# Recognition of Hfq by a designed nanobody

The target was the RNA-binding protein Hfq from Nitrosomonadaceae.

Target sequence: MDNKKRCLQDLFLTALQEEGIPTLIYLINGIKLQGKIDSFDQETVLLKNSVTQMVYKHSISTVVPTRDFTVPL

Starting nanobody, numbered sequentially along the chain: QVQLVESGGGSVQAGGSLRLSCAASGRTSSIRRMAWFRQAPGKERENVAVIFISKGRVYYAESVKGRFTISRDNAKNTVYLQMNSLKPEDTAVYYCAARTRYRDSSGSERIDVYWGQGTQVTVSS

Backbone model:
Amino acid sequence: MDNKKRCLQDLFLTALQEEGIPTLIYLINGIKLQGKIDSFDQETVLLKNSVTQMVYKHSISTVVPTRDFTVPL
Amino acid sequence: QVQLVESGGGSVQAGGSLRLSCAASGRTSSIRRMAWFRQAPGKERENVAVIFISKGRVYYAESVKGRFTISRDNAKNTVYLQMNSLKPEDTAVYYCAARTRYRDSSGSERIDVYWGQGTQVTVSS
């Protein structure tokens, strides 16, 4: 199982959601999305700006916080 | 400036329980995350659990999931680690940590990490 991989992903996304960090999501096709992490589950992320977009995790290449950001601290 | 003081450590038989406390003082309104780390002799310090202050979400290392619970009281200045079903491999010095974020007098955003001095947990077989 990939529990360790899932734990890091959850920690990263949870921290972004909890702290309202403006975030860029780059899709594997090169499209860049911008917003804040509203919520997420095992397969999707809800990204909010003027609208809320559901983004499938399997389509994401990179999640880039736009403020100083680290985990676990 | 934030100060963190751990308490609640001690010796216990395998299968037992302990509850650690971390009291924060000083500029506590700037705290955004609190966490427990542990360090066994000869090993690197590792994260055990995190609690996020805004919405109260929590994170656990795989090695402690289902056995340890991080929580925060209503006073918001004390974080706990309830450790159940303890194993000899849980033996370590446990450290409380806090990540703060605030704007200083110059208007710059400042991020700091503060550490407690640690409390020893020993689990005997």
């Amino acid at each position: 199982m990939d529990n360790k991989k899932r734990c890091l992903q959850d920690l990263f996304l949870t921290a972004l959601q909890e702290e309202g960090i403006p975030t860029l999501i780059y899709l594997i096709n090169g499209i860049k999305l911008q917003g804040k992490i509203d919520s997420f589950d095992q397969e999707t992320v809800l990204l909010k700006n003027s609208v809320t977009q559901m983004v499938y995790k399997h389509s994401i290449s990179t999640v880039v916080p736009t403020r100083d950001f680290t985990v676990p601290l | 400036q934030v100060q963190l003081v751990e308490s609640g450590g001690g010796s216990v038989q395998a299968g037992g329980s302990l509850r650690l406390s971390c009291a924060a003082s000083g500029r506590t309104s700037s705290i955004r995350r609190m966490a427990w780390f542990r360090q066994a002799p000869g090993k690197e310090r590792e994260n055990v659990a995190v609690i996020f202050i805004s919405k109260g979400r929590v994170y656990y290392a795989e090695s402690v999931k289902g056995r340890f619970t991080i929580s925060r009281d209503n006073a918001k200045n004390t974080v706990y680690l309830q450790m159940n079903s303890l194993k000899p491999e849980d033996t370590a010095v446990y450290y409380c940590a806090a990540r703060t974020r605030y704007r200083d007098s110059s208007g710059s955003e400042r991020i700091d990490v503060y550490w407690g001095q640690g409390t020893q947990v020993t689990v005997s077989s």

All structures and binding effects described here were computed, and none was measured.

## Round 1: K55Y and R99I

The nanobody's Lys55, in CDR2, lay against Hfq Glu18, while Arg99, in CDR3, hydrogen-bonded to Hfq Asp68, Thr70 and Leu73. The double mutant was a much poorer predicted binder, and the starting design remained the incumbent. No reliable bound structure emerged. Losing the arginine's bonds was a plausible cause, although the two mutations could not be judged separately.

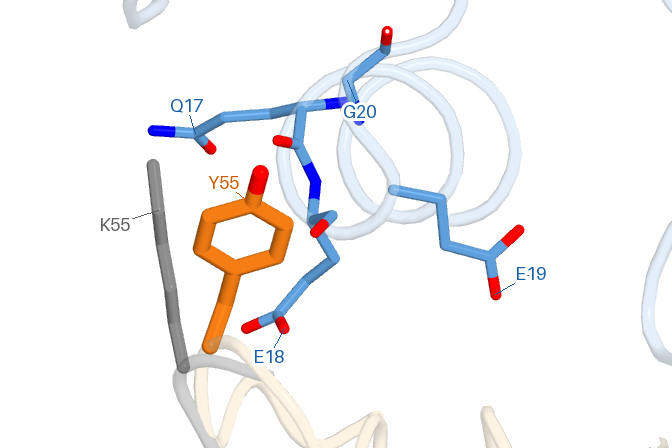
K55Y laid onto the incumbent's pose near Hfq Gln17 to Gly20, with the old side chain gray, the new one orange and target residues blue. In every panel, a dashed line is a polar contact in that particular model; the description keeps to bonds found in a majority of the models.

## Round 2: V113L

Val113 in CDR3 rested against Leu73, the target's last residue. With leucine in its place, computed binding went down. Leu113 kept that contact, but the nanobody's Ala97 lost touch with Leu73 and its Arg57 with Hfq Glu18. The longer side chain may have shifted the binder's seating.

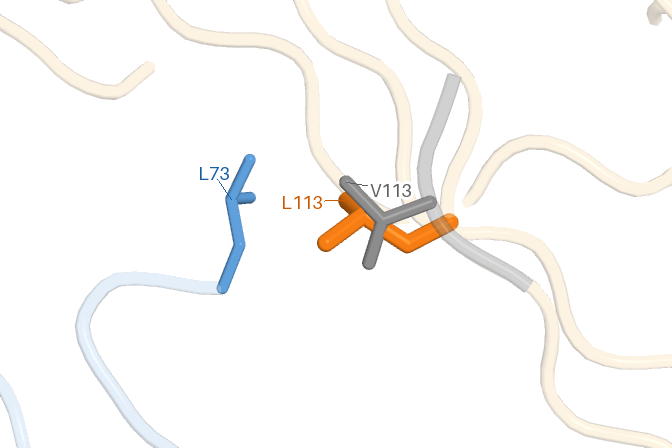
V113L beside Hfq Leu73.

## Round 3: R32G and Y59H

Arg32 in CDR1 only grazed Hfq Glu19, and Tyr59 in CDR2 lay against Hfq Cys7 and Leu11. The predicted effect was strongly negative. Gly32 made no lasting contact, whereas His59 kept both partners and hydrogen-bonded to the Cys7 backbone. The main chain of nanobody residues 55 and 57 lost its bonds to Hfq Glu18, suggesting a looser hold on the target's helix, for which either mutation could have been responsible.

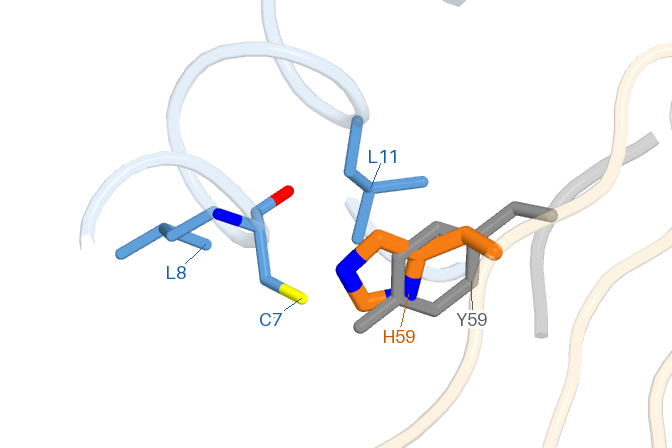
Y59H with Hfq Cys7, Leu8 and Leu11.

## Round 4: A35H

Ala35 in CDR1 made only marginal contact with Hfq Leu73. Histidine gave a far poorer predicted binder, with no dependable model of the complex. There may have been too little room for a bulky, polar ring beside the target's tail.

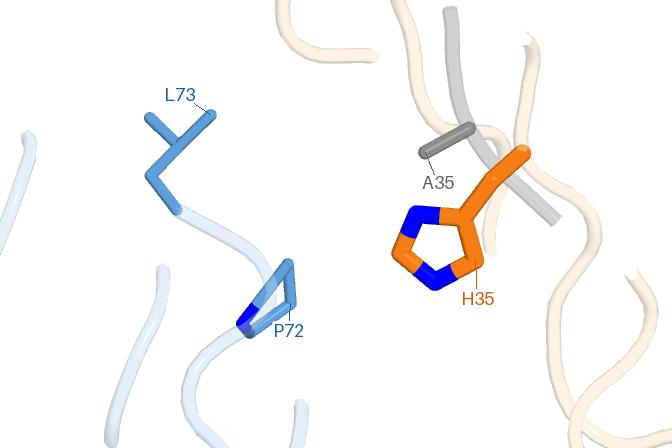
A35H near Hfq Pro72 and Leu73.

## Round 5: R33Y and Y59H

Arg33 in CDR1 formed a salt bridge with Hfq Glu19 and hydrogen-bonded to the target backbone at Thr70 and Pro72. The nanobody's Tyr59 touched Hfq Cys7 and Leu11. Computed binding fell sharply when both were replaced, and the variant could not be placed with confidence. Y59H had also featured in round 3, but neither round isolated its effect.

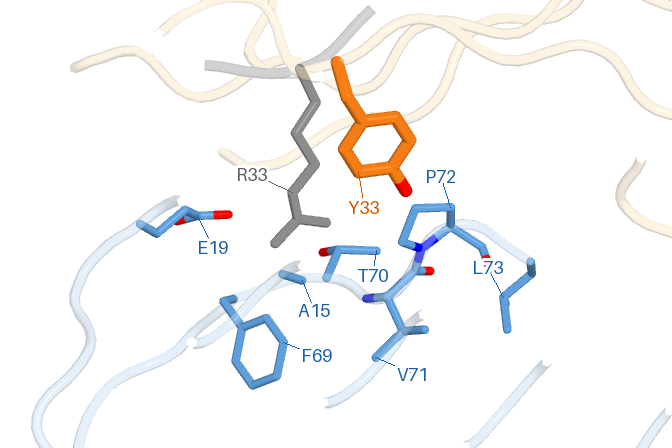
R33Y among Hfq Ala15, Glu19 and Phe69 to Leu73.

## Round 6: R33L and F52M

The nanobody's Arg33 linked Hfq Glu19 to the target's tail, and Phe52 in CDR2 covered Leu11, Thr14, Ala15 and Glu18 on the Hfq helix. The pair of mutations had a large negative predicted effect and left the binding geometry unresolved. Leucine cannot form a salt bridge, and flexible methionine lacks a ring's broad face, so either change could have contributed.

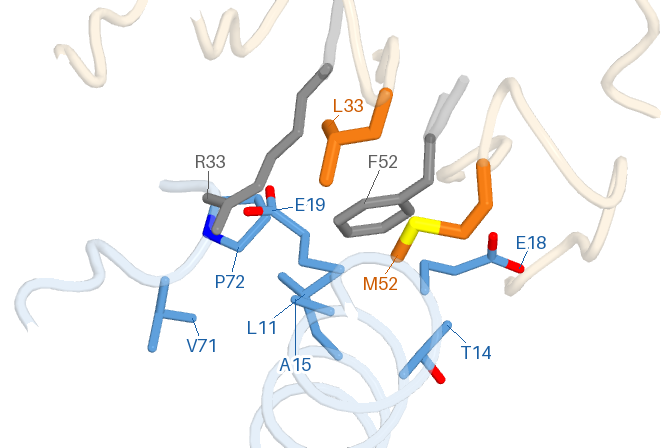
F52M and R33L with Hfq Leu11, Thr14, Ala15, Glu18, Glu19 and Pro72.

## Round 7: R32K and K55L

The nanobody's Arg32 was only just in contact with Hfq Glu19, while its Lys55 leaned on Hfq Glu18 and bonded to it through the main chain. This variant was a better predicted binder and became the incumbent.

Lys32 settled against Glu19, and Leu55 retained the Glu18 interactions while also reaching Hfq Gln17. The binder's Arg57 exchanged its Glu18 contacts for a hydrogen bond to Hfq Thr14, and its Tyr59 bonded to the target backbone at Asp10. Position 55 apparently needed no positive charge, though the gain could not be assigned to either mutation.

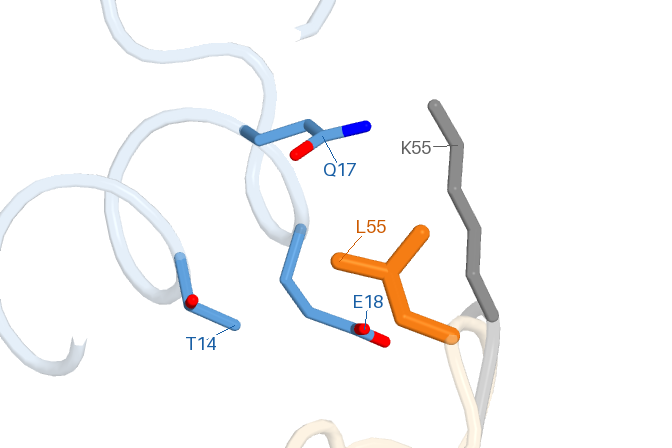
K55L with Hfq Thr14, Gln17 and Glu18.

## Round 8: I53M

Ile53 in CDR2 lightly brushed Hfq Glu18. The predicted effect of methionine was negative. Met53 had no stable partner on the target, and the nanobody's Leu55 lost its contact with Hfq Gln17, as did Arg57 its hydrogen bond to Hfq Thr14. The branched isoleucine may have helped to shape the loop for these neighbors.

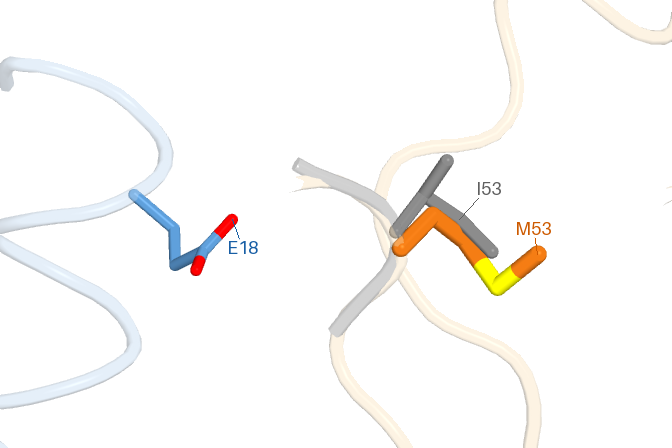
I53M near Hfq Glu18.

## Round 9: R99E and R101K

In the incumbent, Arg99 and Arg101 of CDR3 both formed salt bridges with Hfq Glu19, and Arg99 also bonded to the target's tail. Computed binding went down steeply, and no credible pose was found. Lysine preserved the charge at 101, so the likelier cause was Glu99, which would face the acidic Glu19 and Asp68 of Hfq.

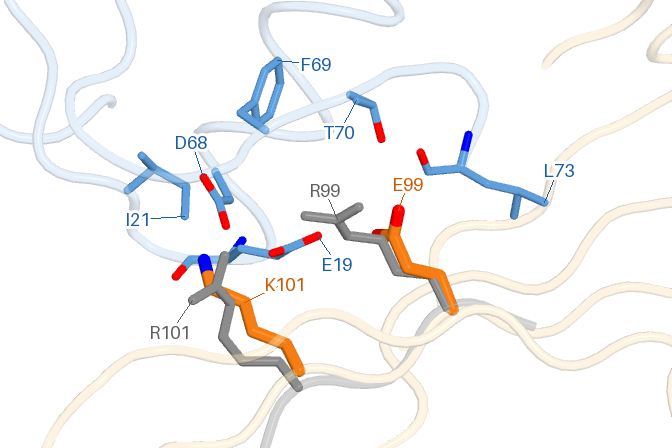
R99E and R101K laid onto the incumbent's pose near Hfq Glu19, Ile21, Asp68, Thr70 and Leu73.

## Round 10: S54R

Ser54 in CDR2 bonded through its main chain to Hfq Glu18. Computed binding went up with arginine, and S54R joined R32K and K55L in the incumbent.

Arg54 kept that bond, lay along Glu18 and hydrogen-bonded to the target backbone at Gln17 and Glu18. Further bonds formed from the nanobody's Ile53 backbone to Glu18 and from its Arg101 to the backbone of Hfq Glu19. A long hydrogen-bond donor probably suited the carbonyl oxygens exposed at the end of this acidic helix.

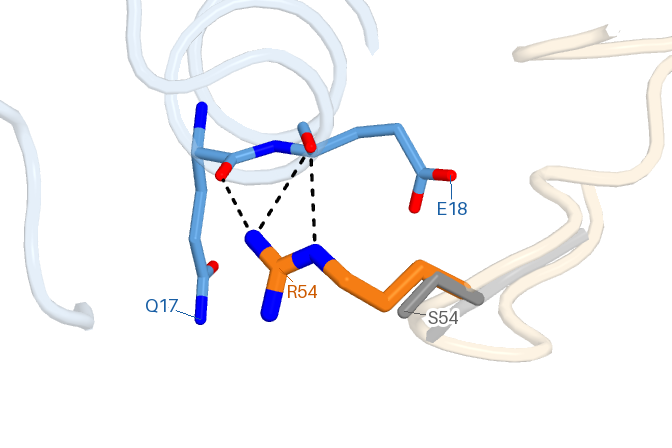
S54R beside Hfq Gln17 and Glu18.

## Round 11: R99I

The binder's Arg99 paired with Hfq Glu19 and hydrogen-bonded to Hfq Asp68, Thr70 and Leu73. Isoleucine alone made a much poorer predicted binder, for which no trustworthy complex was obtained. A short hydrocarbon side chain could supply neither the charge nor the hydrogen bonds, a loss that may also have sufficed to explain round 1.

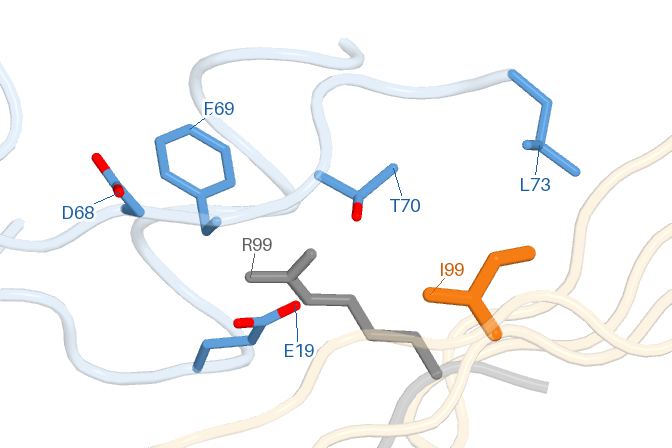
R99I with Hfq Glu19, Asp68, Phe69, Thr70 and Leu73.

## Round 12: V113L

The nanobody's Val113 now made only glancing contact with Hfq Leu73. On this background the predicted effect of leucine was neutral, and it was not adopted. Leu113 pressed against Leu73, and the binder's Arg101 replaced Arg99 in bonding to the Hfq Asp68 backbone, while both arginines lost interactions with Hfq Glu19. As in round 2, added bulk seemed to rearrange contacts without net benefit.

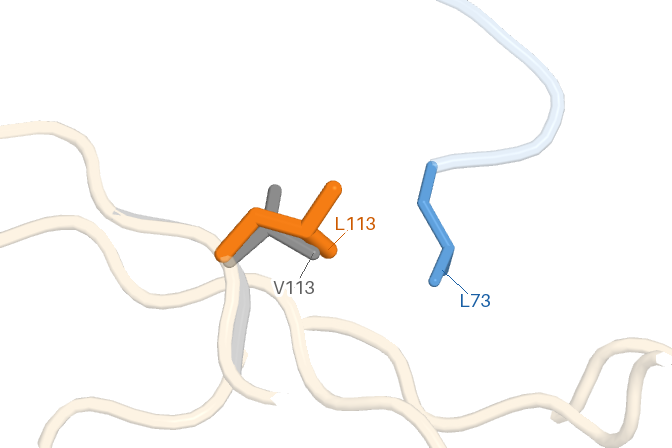
V113L next to Hfq Leu73.

## Round 13: A97G

Ala97 in CDR3 lay at the edge of contact with Hfq Leu73. Computed binding was essentially unchanged by glycine, so the incumbent stood. Gly97 remained just as peripheral, and small gains in packing elsewhere accompanied the loss of the bond from the binder's Arg99 to the Leu73 backbone. The methyl group appeared to contribute little.

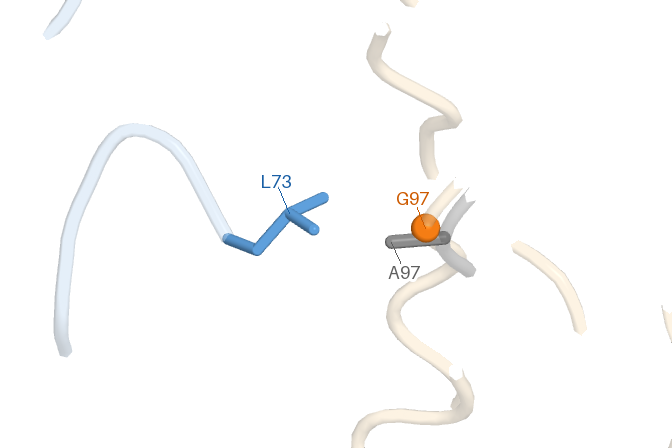
A97G near Hfq Leu73.

## Round 14: V50R and E109R

Val50 in CDR2 skimmed Hfq Pro72, and Glu109 in CDR3 scarcely reached Hfq Arg67. The predicted effect was severely negative, with no well-defined bound arrangement. Arg50 may have crowded the nonpolar proline, or Arg109 may have been repelled by Arg67.

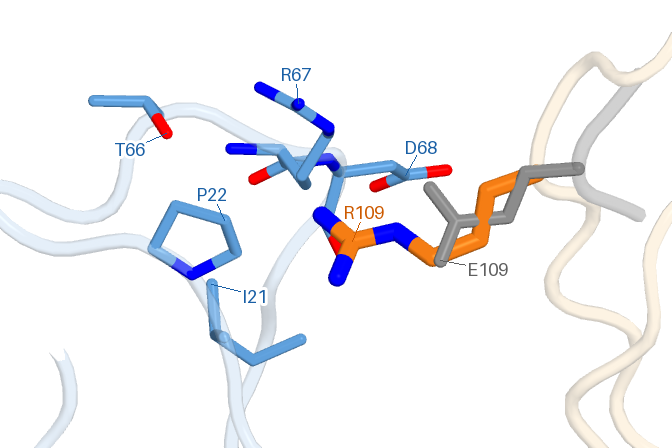
E109R with Hfq Ile21, Pro22, Thr66, Arg67 and Asp68.

## Round 15: V58T

Val58 in CDR2 had no persistent contact with Hfq. The threonine variant was an equivalent predicted binder and was not carried forward. The contacts stayed the same, as might be expected of a similarly shaped side chain outside the interface.

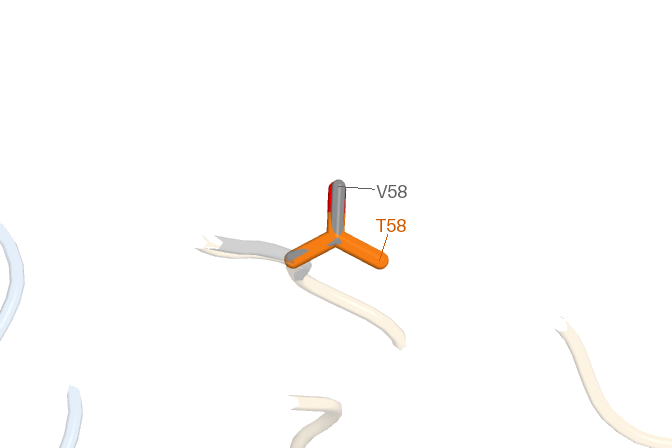
V58T, with no target residue close enough to be drawn.

## Round 16: R33W and E109D

The nanobody's Arg33 engaged Hfq Glu19, Thr70, Pro72 and Leu73, whereas its Glu109 only brushed Hfq Arg67. Together the mutations produced a poorer predicted binder. Trp33 rested on Pro72 and bonded to the Thr70 backbone, and Asp109 formed a salt bridge with Arg67. These contacts apparently did not compensate for the lost bridge to Glu19 and the separation of the binder's Ala35 and Phe37 from Leu73, though each mutation's share was unknown.

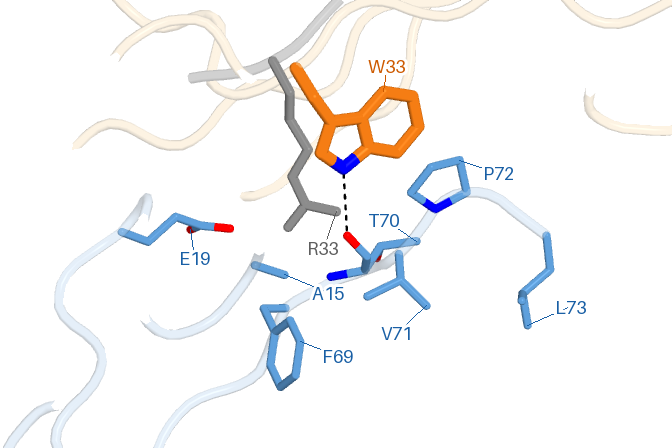
R33W among Hfq Ala15, Glu19 and Phe69 to Leu73.

## Round 17: R101Y

Arg101 in CDR3 held Hfq Glu19 through a salt bridge, packing and a hydrogen bond to its backbone. Tyrosine lowered computed binding. Tyr101 merely grazed Hfq Arg67, and although the nanobody's Glu109 gained a salt bridge to that residue, its Ile53 lost the bond to Hfq Glu18. A neutral ring was probably a poor substitute for a cation beside Glu19.

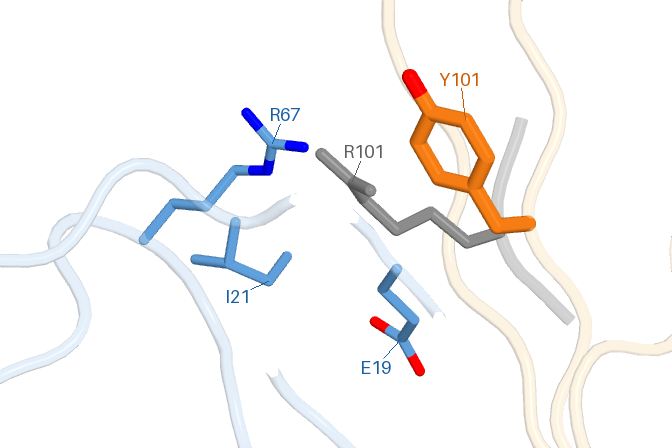
R101Y with Hfq Glu19, Ile21 and Arg67.

## Round 18: R33K

The binder's Arg33 paired with Hfq Glu19, touched Leu73 and bonded to the target backbone at Thr70 and Pro72. With lysine, computed binding dropped greatly. Lys33 kept the salt bridge but exchanged the Pro72 bond for one to Leu73, and the nanobody's Lys32, Ile53 and Arg99 lost interactions with Hfq Glu19, Glu18 and Asp68, respectively. Charge alone seemed insufficient here, although the contacts did not fully explain so large a loss.

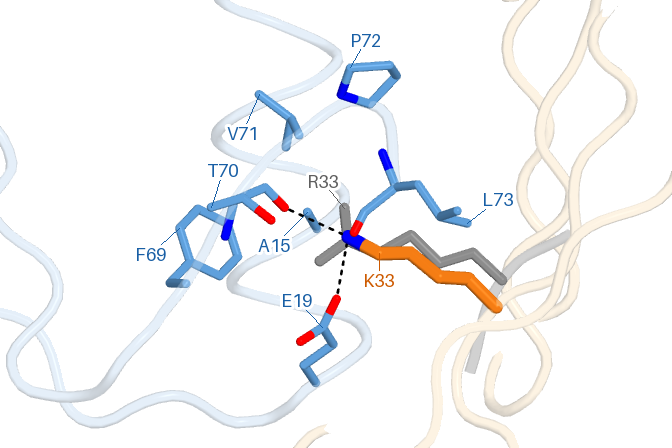
R33K with Hfq Ala15, Glu19 and Phe69 to Leu73.

## Round 19: R33W and I111A

Arg33 in CDR1 spanned Hfq Glu19 and the target's tail, and Ile111 in CDR3 lay against Hfq Asp68. The predicted effect was positive, and both mutations entered the incumbent.

Trp33 and the binder's Val50 packed against Hfq Pro72, and its Asn47 reached Hfq Leu73. Ala111 still touched Asp68, which now formed a salt bridge with the nanobody's Arg99. The smaller residue may have let those charges approach. The contrast with round 16 suggested that the mutation accompanying Trp33 mattered, but neither R33W nor I111A was tested alone.

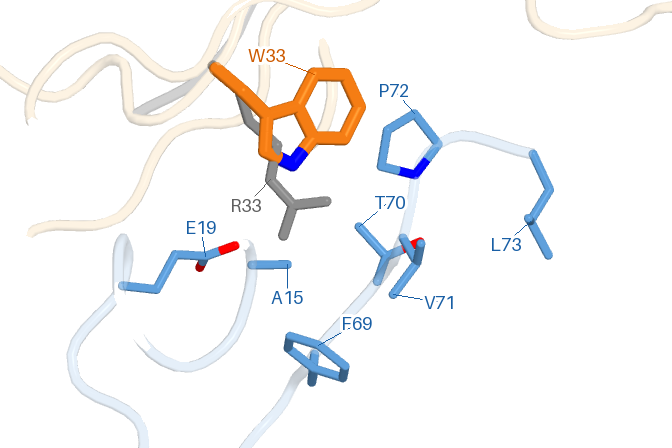
R33W beside Hfq Ala15, Glu19 and Phe69 to Leu73.

## The final design

The best design carried R32K, R33W, S54R, K55L and I111A. It was a far better predicted binder than the starting nanobody, and its interface was modelled with confidence.

Final sequence: QVQLVESGGGSVQAGGSLRLSCAASGRTSSIKWMAWFRQAPGKERENVAVIFIRLGRVYYAESVKGRFTISRDNAKNTVYLQMNSLKPEDTAVYYCAARTRYRDSSGSERADVYWGQGTQVTVSS

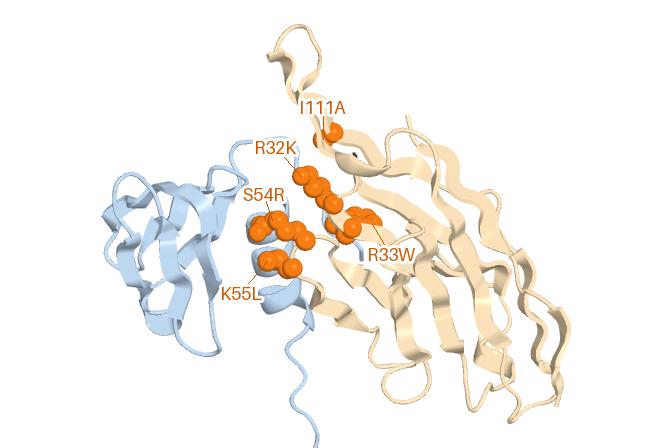
The final complex, with Hfq pale blue, the nanobody pale orange and the side chains that differ from the start as orange spheres.

## What the predictions favored

Along the Hfq helix from Asp10 to Glu19, the predictions favored a CDR2 that combined packing with hydrogen bonding. The nanobody's aromatic Phe52 and Tyr59 covered the surface around Hfq Leu11 and Thr14. Its nonpolar Leu55 and the long donors Arg54 and Arg57 gathered around Hfq Gln17, while the loop's main chain held Hfq Glu18.

The target's acidic Glu19 and Asp68 were best served by arginines at binder positions 99 and 101, with Lys32 alongside Glu19. Hfq Pro72 was accommodated by a mostly nonpolar surface made of the binder's Trp33, Phe37, Asn47 and Val50. Position 33 suited arginine, or tryptophan when accompanied by the small Ala111.

The predictions argued against replacing the nanobody's Arg99 or Arg101 with uncharged residues, treating lysine as interchangeable with arginine at 33, and placing histidine at 35 or methionine at 53. Leucine at 113 offered no computed gain. His59, Met52, Arg50 and Arg109 appeared only in unfavorable double mutants, so the case against each was less certain.